# Fitting a nanobody to a SnoaL-like domain

The site considered here, on a SnoaL-like domain-containing protein, sets acidic side chains close to aromatic and aliphatic ones. A binder has to cover the nonpolar surface without depriving the neighboring carboxylates of water or hydrogen-bond partners. The binder in this case is a nanobody, and every structure and outcome described is a prediction from models of the complex, with nothing measured.

Target sequence: MTLNTPKTWDELPPTITTYLTAHEAKDAATAITVFAPDAVVTDEGHTYRGHDSISDWLCNAASEFSFTTEFVGATTPEAGGVDVVQHLEGDFPGGTADLHFRFTLDGALITRLVIEP

Starting nanobody: QVQLVESGGGLVRPGGSLRLSCAASGSSISLYNLGWYRQAPGKQRELVARIDHEGSTNYADSVKGRFTISRDNAKNAVYLQMNSLKPEDTAVYYCNALYPSSGVLEYWGQGTQVTVSS

Structure prediction before any mutation:
């Protein structure tokens, strides 16, 4: 079993790197293309189902803080999928934080994304 | 939505101790990074102590060795034990909760006054 093996950026599925790059660039039109029609996103304890809801969430990603994100690493948890860790640095209290992006894929599409600390 | 309410402030003599509490409601704080900040009259709000969701702590140099931050996720609370208090610790103390997310959520309490005076 090679579960939880660390992965580099170049080892990520293109679906995931497309999403992460588009999200950082605030490119909702590109980001939505990698979600399955019935995909589910969980962020901040809220759930967004389907393309319309996810597209609205992608467009409302504005924050009161200015911060950058940096890829730290990724693993493949035993439950399946890909767990990407990104490091946040910016003008919010504390200045830094780590954030998990937990993806579930079906072929080349995201079916579930959970964003949490 | 998280609401934060501080308590435990008051008047204390130099060398004394106080324990501040911050009760959270609305959501569990177990995944939040938590902190105490303070603001004295005419000064900027400054970090006192932080504790992340994994329990790692960070302190301002001016309070190291005297103050201890702790969290109790089961009680949905964060605490600041303040020992060996000095007049320069006089300030309003604020609880802060930060949830790392796509947009980074932040909440502040209303503050509790700590006065260290002879």
């Amino acid at each position: 079993m090679t579960l939880n093996t660390p992965k580099t950026w170049d080892e990520l599925p293109p679906t995931i790197t497309t999403y992460l790059t588009a999200h950082e660039a605030k490119d909702a039109a590109t980001a939505i293309t990698v979600f399955a029609p019935d995909a589910v996103v969980t962020d901040e304890g809220h759930t967004y189902r389907g393309h319309d809801s996810i597209s609205d969430w992608l467009c409302n990603a504005a924050s009161e803080f200015s911060f950058t994100t940096e890829f730290v690493g990724a693993t493949t948890p035993e439950a399946g999928g890909v767990d990407v860790v990104q490091h946040l640095e910016g003008d919010f209290p504390g200045g830094t934080a780590d954030l998990h992006f937990r993806f579930t894929l079906d072929g080349a599409l995201i079916t579930r994304l959970v964003i949490e600390p | 939505q998280v609401q934060l309410v501080e308590s435990g402030g008051g008047l204390v003599r130099p060398g004394g101790s106080l324990r501040l509490s911050c009760a959270a409601s609305g959501s569990s704080i177990s995944l939040y990074n938590l902190g105490w900040y303070r603001q004295a009259p005419g000064k900027q709000r400054e970090l006192v102590a932080r504790i992340d969701h994994e329990g790692s702590t960070n302190y301002a140099d001016s309070v190291k060795g005297r103050f201890t931050i702790s969290r109790d996720n089961a009680k949905n609370a964060v605490y600041l034990q303040m020992n060996s208090l000095k007049p320069e610790d006089t300030a309003v103390y604020y609880c802060n909760a930060l949830y790392p997310s796509s947009g980074v959520l932040e909440y502040w309490g209303q503050g509790t006054q700590v006065t260290v005076s002879s």

Residues are numbered sequentially along each chain, without an antibody numbering scheme. All substitutions are in the nanobody, and each variant is built on and compared with the running best, initially the starting design.

## CDR3 and the phenylalanine patch

Variant L98V/V104A/E106Q is predicted to destabilize the complex severely. In the starting CDR3, Leu98 lies against the target's Phe92, Val104 against its Phe65, Phe67 and Phe92, and Glu106 against its Phe65 and Pro93. Glutamine should relieve repulsion from the target's nearby Glu64, but the other substitutions both remove carbon from the aromatic patch. That loss may dominate, although the variant has no reliable modeled position from which to judge.

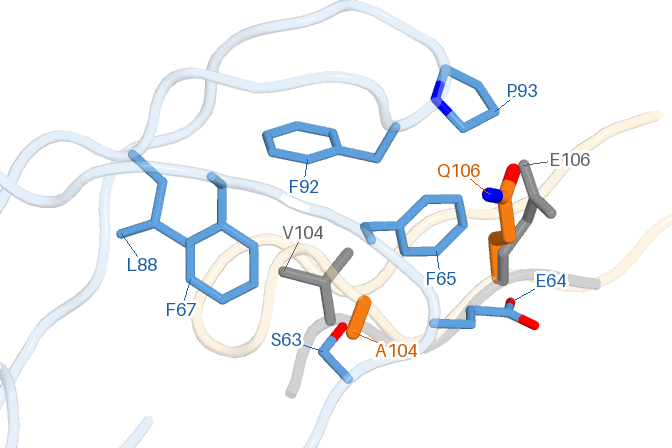
V104A and E106Q laid onto the earlier pose near the target's Glu64, Phe65, Phe67 and Phe92, with old side chains gray, new ones orange and target residues blue. Each close-up shows one of several predicted models, with close polar atoms joined by dashes; the text goes by what most predictions agree on, which may be fewer bonds.

The calculation strongly disfavors L31P/S101V/V104I. Leu31 in CDR1 normally touches the target's Pro117, and Ser101 hydrogen-bonds to the target's Glu44. Proline restricts the backbone, valine replaces a hydroxyl with a bulkier nonpolar branch, and isoleucine enlarges position 104. No convincing complex emerges, and the three effects cannot be separated.

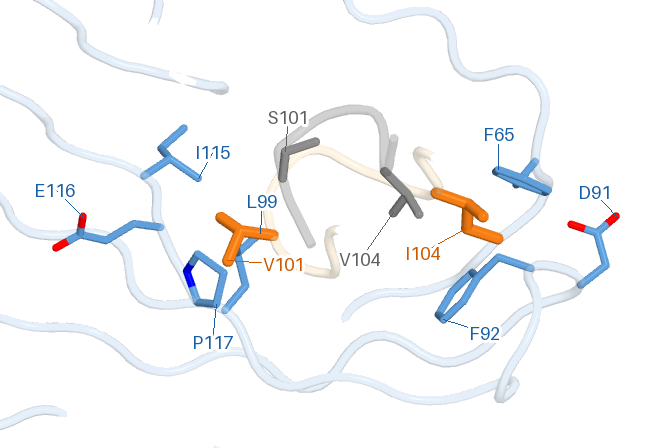
V104I and S101V laid onto the earlier pose, with the target's Phe65, Phe92, Leu99 and Ile115.

Y99A is expected to be a much weaker binder. The nanobody's Tyr99 rests against the target's Glu44 and Pro117, and with alanine in its place the model finds no dependable binding arrangement. Because this is a single substitution, it points directly to the tyrosine side chain, whose broad ring probably braces CDR3 against the target.

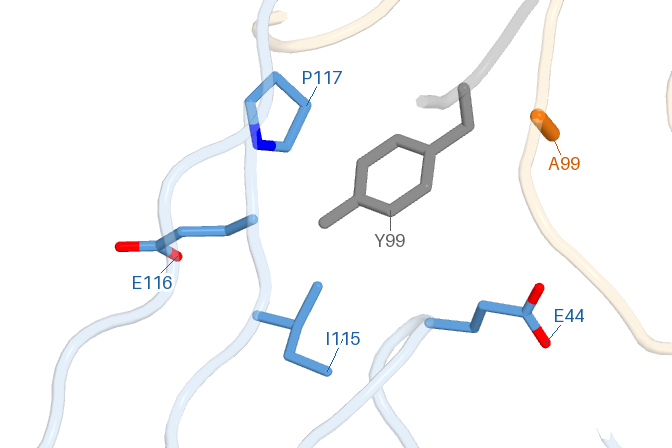
Y99A laid onto the earlier pose, beside the target's Glu44 and Pro117.

## The tip of CDR3 and the target's helices

S102R/G103L/V104I is predicted to improve binding. Where Ser102 hydrogen-bonds only to the target's Asp43, arginine keeps the backbone bond, forms a salt bridge with that aspartate and reaches the helical residues His23 and Trp57. It also donates hydrogen bonds to the target's backbone at Trp57 and Asn60.

Leu103 retains glycine's backbone bond to the target's Ser63 while adding a side chain that covers Ala61, Ala62 and Ser63. Ile104 keeps the target's three phenylalanines and also reaches its Leu88. Any of these additions could contribute, and all three substitutions enter the running best.

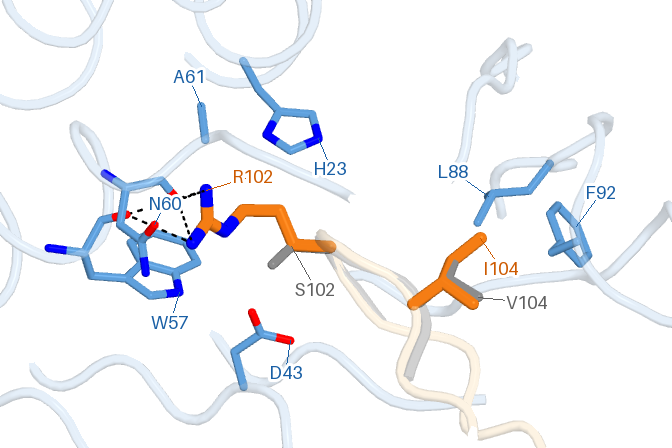
S102R and V104I, with the target's His23, Asp43, Trp57, Asn60, Leu88 and Phe92.

A large loss of stability is predicted for the complex with R50N/H53L/R102K. The CDR2 substitutions alter Arg50, which touches the target's Gly94, and His53, which touches its Pro117. Lysine at 102 keeps the positive charge but offers fewer hydrogen-bond donors than arginine. With no trustworthy placement of the variant, the loss cannot be assigned to either loop.

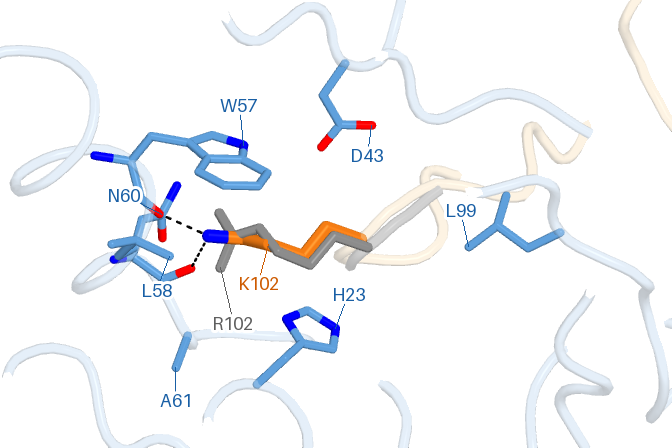
R102K among the target's His23, Asp43, Trp57 and Asn60.

N96V/R102K/L105A is also predicted to impair binding greatly. Besides changing the basic group at 102, it replaces Asn96, next to the target's Pro93, and shortens Leu105, which lies against the target's Glu44. Changes on both sides of CDR3 could disturb the support of the loop, but no well-defined complex is available to confirm this.

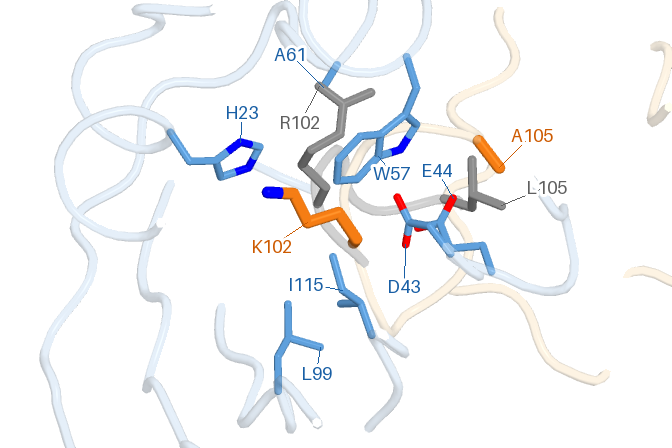
R102K and L105A, with the target's His23, Asp43, Glu44 and Trp57.

With S101G, predicted binding is essentially unchanged. Serine's hydrogen bond to the target's Glu44 disappears, and glycine only grazes the target's Asp43, Leu88, Leu99 and Ile115. Elsewhere, the nanobody's Leu31 gains a contact with the target's Glu116, while Arg50 loses its contact with Gly94 and Leu103 its bond to Ser63. The hydroxyl appears dispensable, but the running best stays as it is.

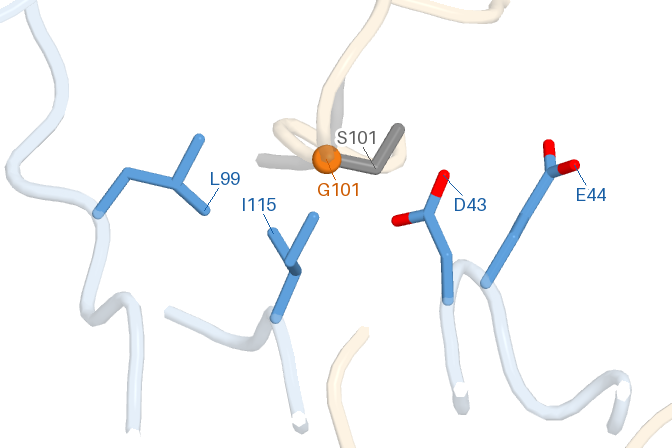
S101G beside the target's Asp43, Glu44, Leu99 and Ile115.

R102S, which restores the original residue, is heavily disfavored by the calculation, and the complex is no longer modeled with confidence. Serine can neither form a salt bridge with the target's Asp43 nor span the distance to its His23 and Trp57. With Leu103 and Ile104 in place, the loop evidently depends on the long, basic side chain.

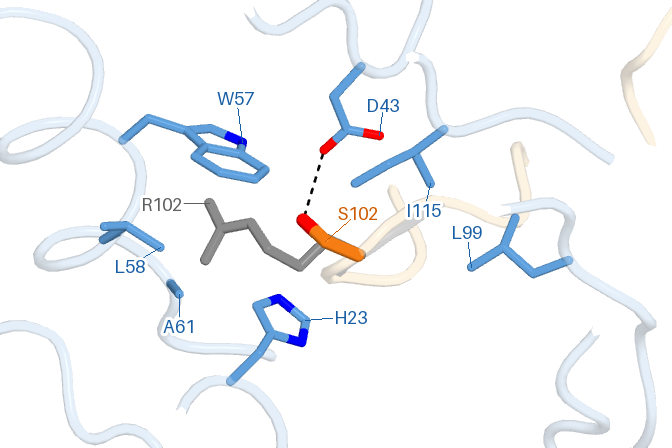
R102S, with the target's His23, Asp43, Trp57 and Leu58.

The calculation predicts that R102N/I104Y sharply destabilizes the complex. Asparagine can form hydrogen bonds but lacks arginine's reach and charge. Tyrosine puts a large ring where isoleucine fits among the target's phenylalanines and Leu88, and may crowd them. The variant's position is unresolved, so either substitution could be responsible.

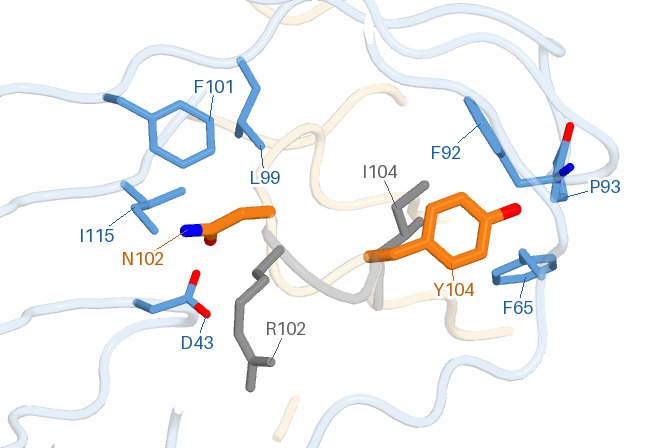
R102N and I104Y laid onto the earlier pose, near the target's Asp43, Phe65 and Phe92.

R102A/L105F is expected to be a far weaker binder, again without a credible modeled complex. Alanine removes all of arginine's side-chain hydrogen bonding, while phenylalanine adds bulk beside the target's Glu44. Given the result with serine, truncation at 102 could account for the loss, which leaves the effect of the phenylalanine unknown.

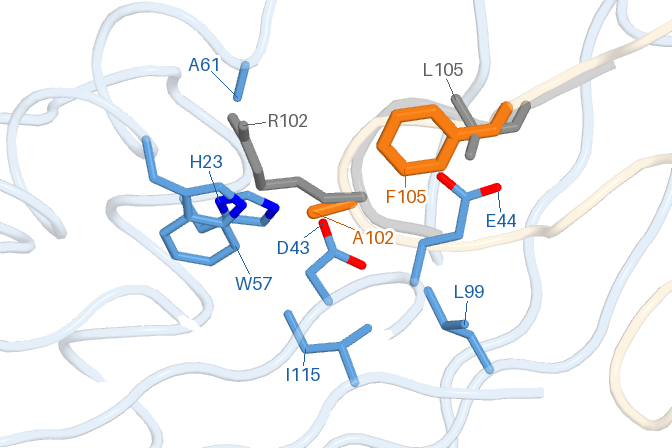
R102A and L105F, with the target's His23, Asp43, Glu44 and Trp57.

## The target's strands and the Glu44 edge

P100I/S101G is predicted to stabilize the complex substantially. Pro100 touches the target's Ala97 and Pro117, whereas isoleucine touches Ala97 and Phe92. Gly101 again gives up the bond to the target's Glu44, but Tyr32 in CDR1 now supplies one, and the nanobody's Ser27 bonds to the target's His46. The nanobody's Leu31, Arg50 and Leu98 lose their respective contacts with Pro117, Gly94 and Phe92.

Since S101G alone makes little difference, the gain probably requires the change at 100, by itself or in concert with glycine. Replacing proline frees the backbone and may let the loop settle differently. This variant becomes the running best.

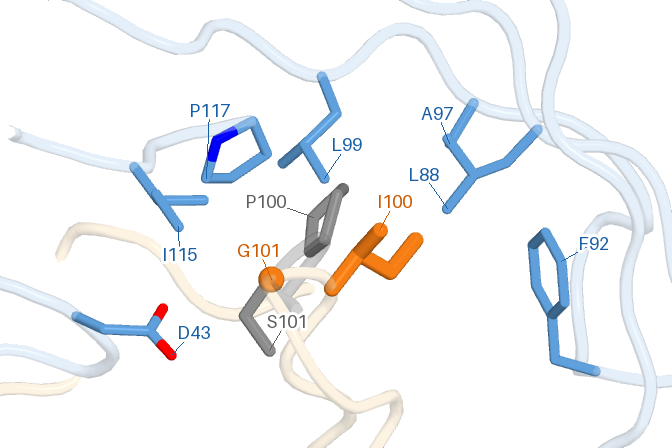
P100I and S101G, with the target's Asp43, Phe92, Ala97, Leu99 and Pro117.

S27Y/Y99K is predicted to impair binding. Tyr27 trades serine's hydrogen bond to the target's His46 for simple packing. In the running best, Tyr99 bonds to the target's Asp43 and to its backbone at Glu44 and Ile115, but lysine merely lies against Glu44. The nanobody's Tyr32 and Tyr107 also lose their bonds to Glu44, and new contacts from Leu31, Ile100 and Arg102 apparently fail to compensate. Positive charge near an acid does not guarantee a salt bridge.

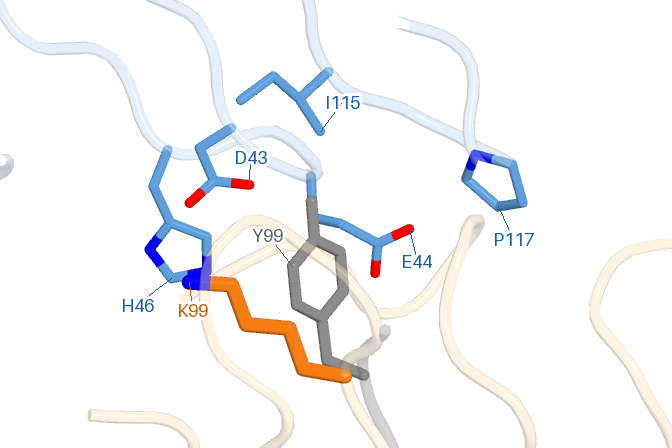
Y99K near the target's Asp43, Glu44, Ile115 and Pro117.

The calculation weighs heavily against Y32P/L98F and gives it no reliable binding geometry. Proline removes the ring and hydroxyl with which Tyr32 engages the target's Glu44, and may distort CDR1. Phenylalanine enlarges Leu98, which now sits against the target's Phe65 and Pro93. Lost hydrogen bonding and crowding are both plausible causes.

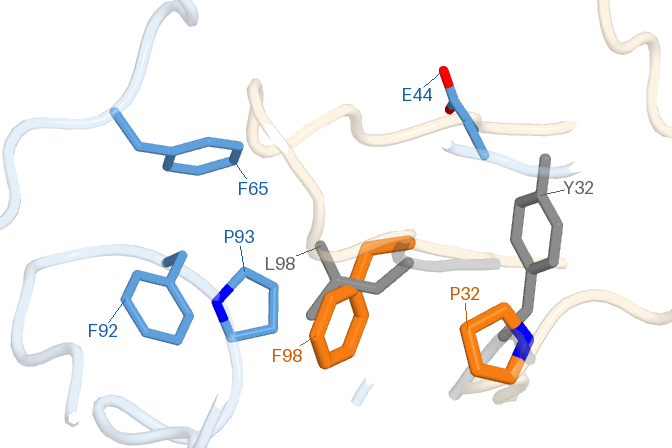
L98F and Y32P, with the target's Glu44, Phe65, Phe92 and Pro93.

## The nonpolar contacts and the flanks of CDR3

I104P is expected to bind about as well as the running best, which is retained. Proline preserves the backbone bond to the target's Ser63 and the contacts with Phe67 and Phe92, though not Phe65. The nanobody's Tyr99 shifts from the target's Asp43 toward Pro117, and Arg102 regains its backbone bond to Asp43. A compact nonpolar ring seems adequate at 104.

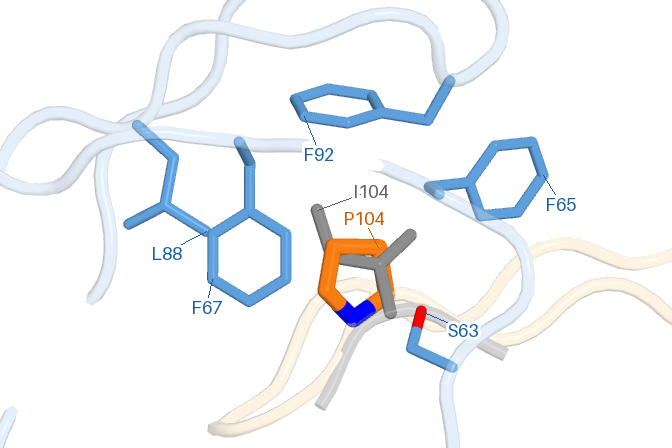
I104P among the target's Ser63, Phe65, Phe67 and Phe92.

Variant R50K/I104L is predicted to destabilize the complex considerably. Position 50 makes only marginal contact with either side chain. Leu104 still meets all three target phenylalanines, but the backbone bond to the target's Ser63 is lost, as is Leu103's packing on that serine. Leucine's different branching may displace the loop, although these modest changes do not fully explain so large an effect, and R50K may contribute.

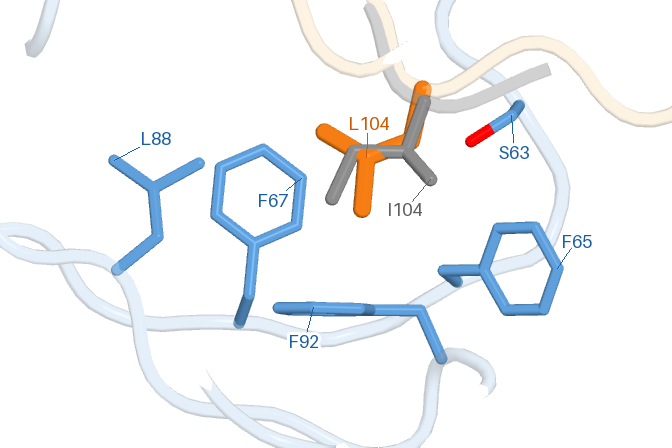
I104L, with the target's Ser63, Phe65, Phe67 and Phe92.

L98Y/Y107N is expected to be a markedly weaker binder, and its placement on the target is uncertain. Tyrosine brings a larger, more polar group to Leu98's position against the target's Phe65 and Pro93. Asparagine is probably too short to reproduce Tyr107's hydrogen bond to the target's Glu44. As with Y32P/L98F, an aromatic ring at 98 coincides with the loss of a Glu44 partner, so the two explanations remain entangled.

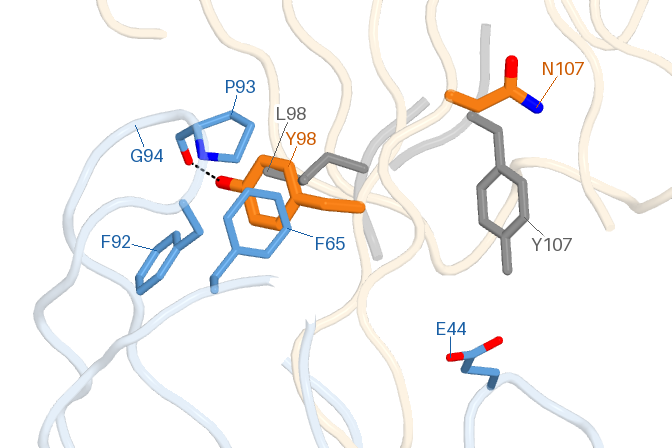
L98Y and Y107N, with the target's Glu44, Phe65, Phe92 and Pro93.

For R102K alone, the calculation shows no clear preference, and arginine stays. Lysine still lies along the target's His23 and Trp57 and bonds to the backbone of Trp57 and Asn60, giving up only the interactions with Leu58. Length and a positive tip thus seem sufficient. This suggests that the other substitutions drive the predicted losses in the earlier Lys102 variants, although those have a different sequence at 100 and 101.

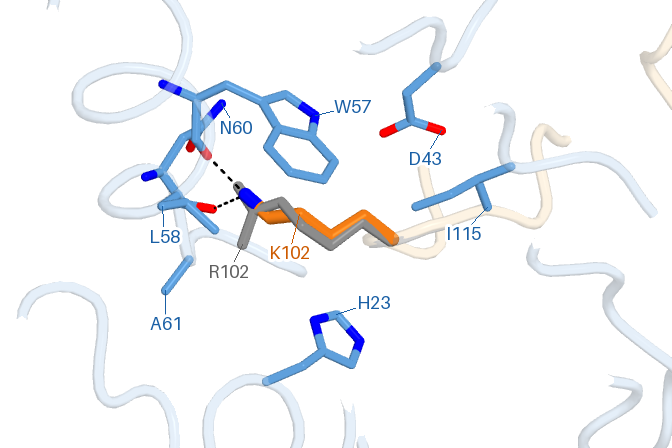
R102K beside the target's His23, Trp57, Leu58 and Asn60.

I100V leaves the predicted stability of the complex about the same and is not carried forward. Valine keeps the contact with the target's Ala97 but no longer reaches Phe92, and small gains and losses occur elsewhere. The benefit of P100I/S101G therefore probably owes more to having a branched residue in place of proline than to touching Phe92.

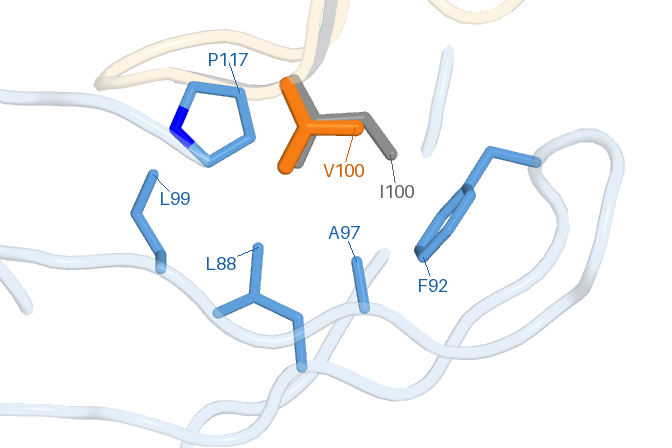
I100V near the target's Phe92 and Ala97.

L105R is favored by the calculation and becomes the running best. Leucine only brushes the target's Glu44 and Ala62, and arginine is similarly peripheral, adding a slight touch on Asn60. The nanobody's Tyr99 moves from the target's Asp43 to Pro117, Arg102 recovers its backbone bond to Asp43, and Ser27 loses its bond to His46. Similar shifts accompany the neutral I100V, so the contacts do not explain the gain. A positive charge may simply suit this acidic neighborhood better than an exposed leucine.

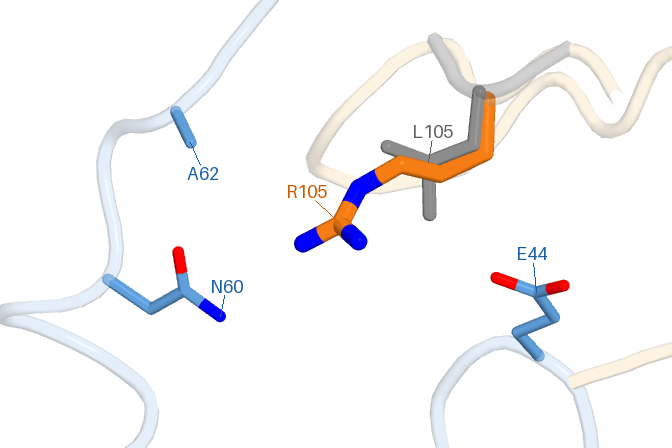
L105R near the target's Glu44, Asn60 and Ala62.

## What the target asks of a binder

The best design overall carries P100I/S101G/S102R/G103L/V104I/L105R, all in CDR3. Its interface is modeled with confidence, and it is expected to be a much stronger binder than the starting nanobody.

Final nanobody: QVQLVESGGGLVRPGGSLRLSCAASGSSISLYNLGWYRQAPGKQRELVARIDHEGSTNYADSVKGRFTISRDNAKNAVYLQMNSLKPEDTAVYYCNALYIGRLIREYWGQGTQVTVSS

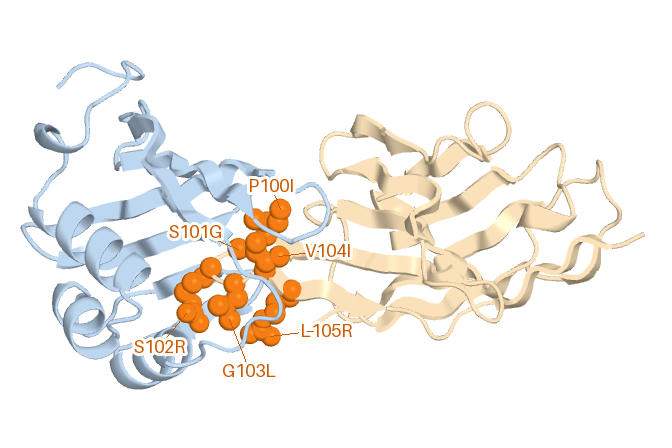
The final complex, with the target pale blue, the nanobody pale orange and the side chains that differ from the start shown as orange spheres.

The predictions favor a long, basic side chain at nanobody position 102, arginine or lysine, that lies along the target's His23 and Trp57 and bonds to the adjacent backbone. They favor compact nonpolar residues against the hydrophobic surface: isoleucine or valine at 100 over the target's Ala97, and isoleucine or proline at 104 against its phenylalanines. Glycine at 101 and leucine at 103 belong to the preferred loop, though neither shows a benefit in isolation.

Around the target's Glu44, the models favor keeping Tyr99, with Tyr32 and Tyr107 as hydrogen-bond partners, and placing arginine at the peripheral position 105. The clearest changes to avoid are cutting back the side chains at 99 and 102. Aromatic rings at 98 or 104, leucine or alanine at 104, and substitutions in CDR2 also call for caution, although they appear only in combinations and their individual costs are unknown.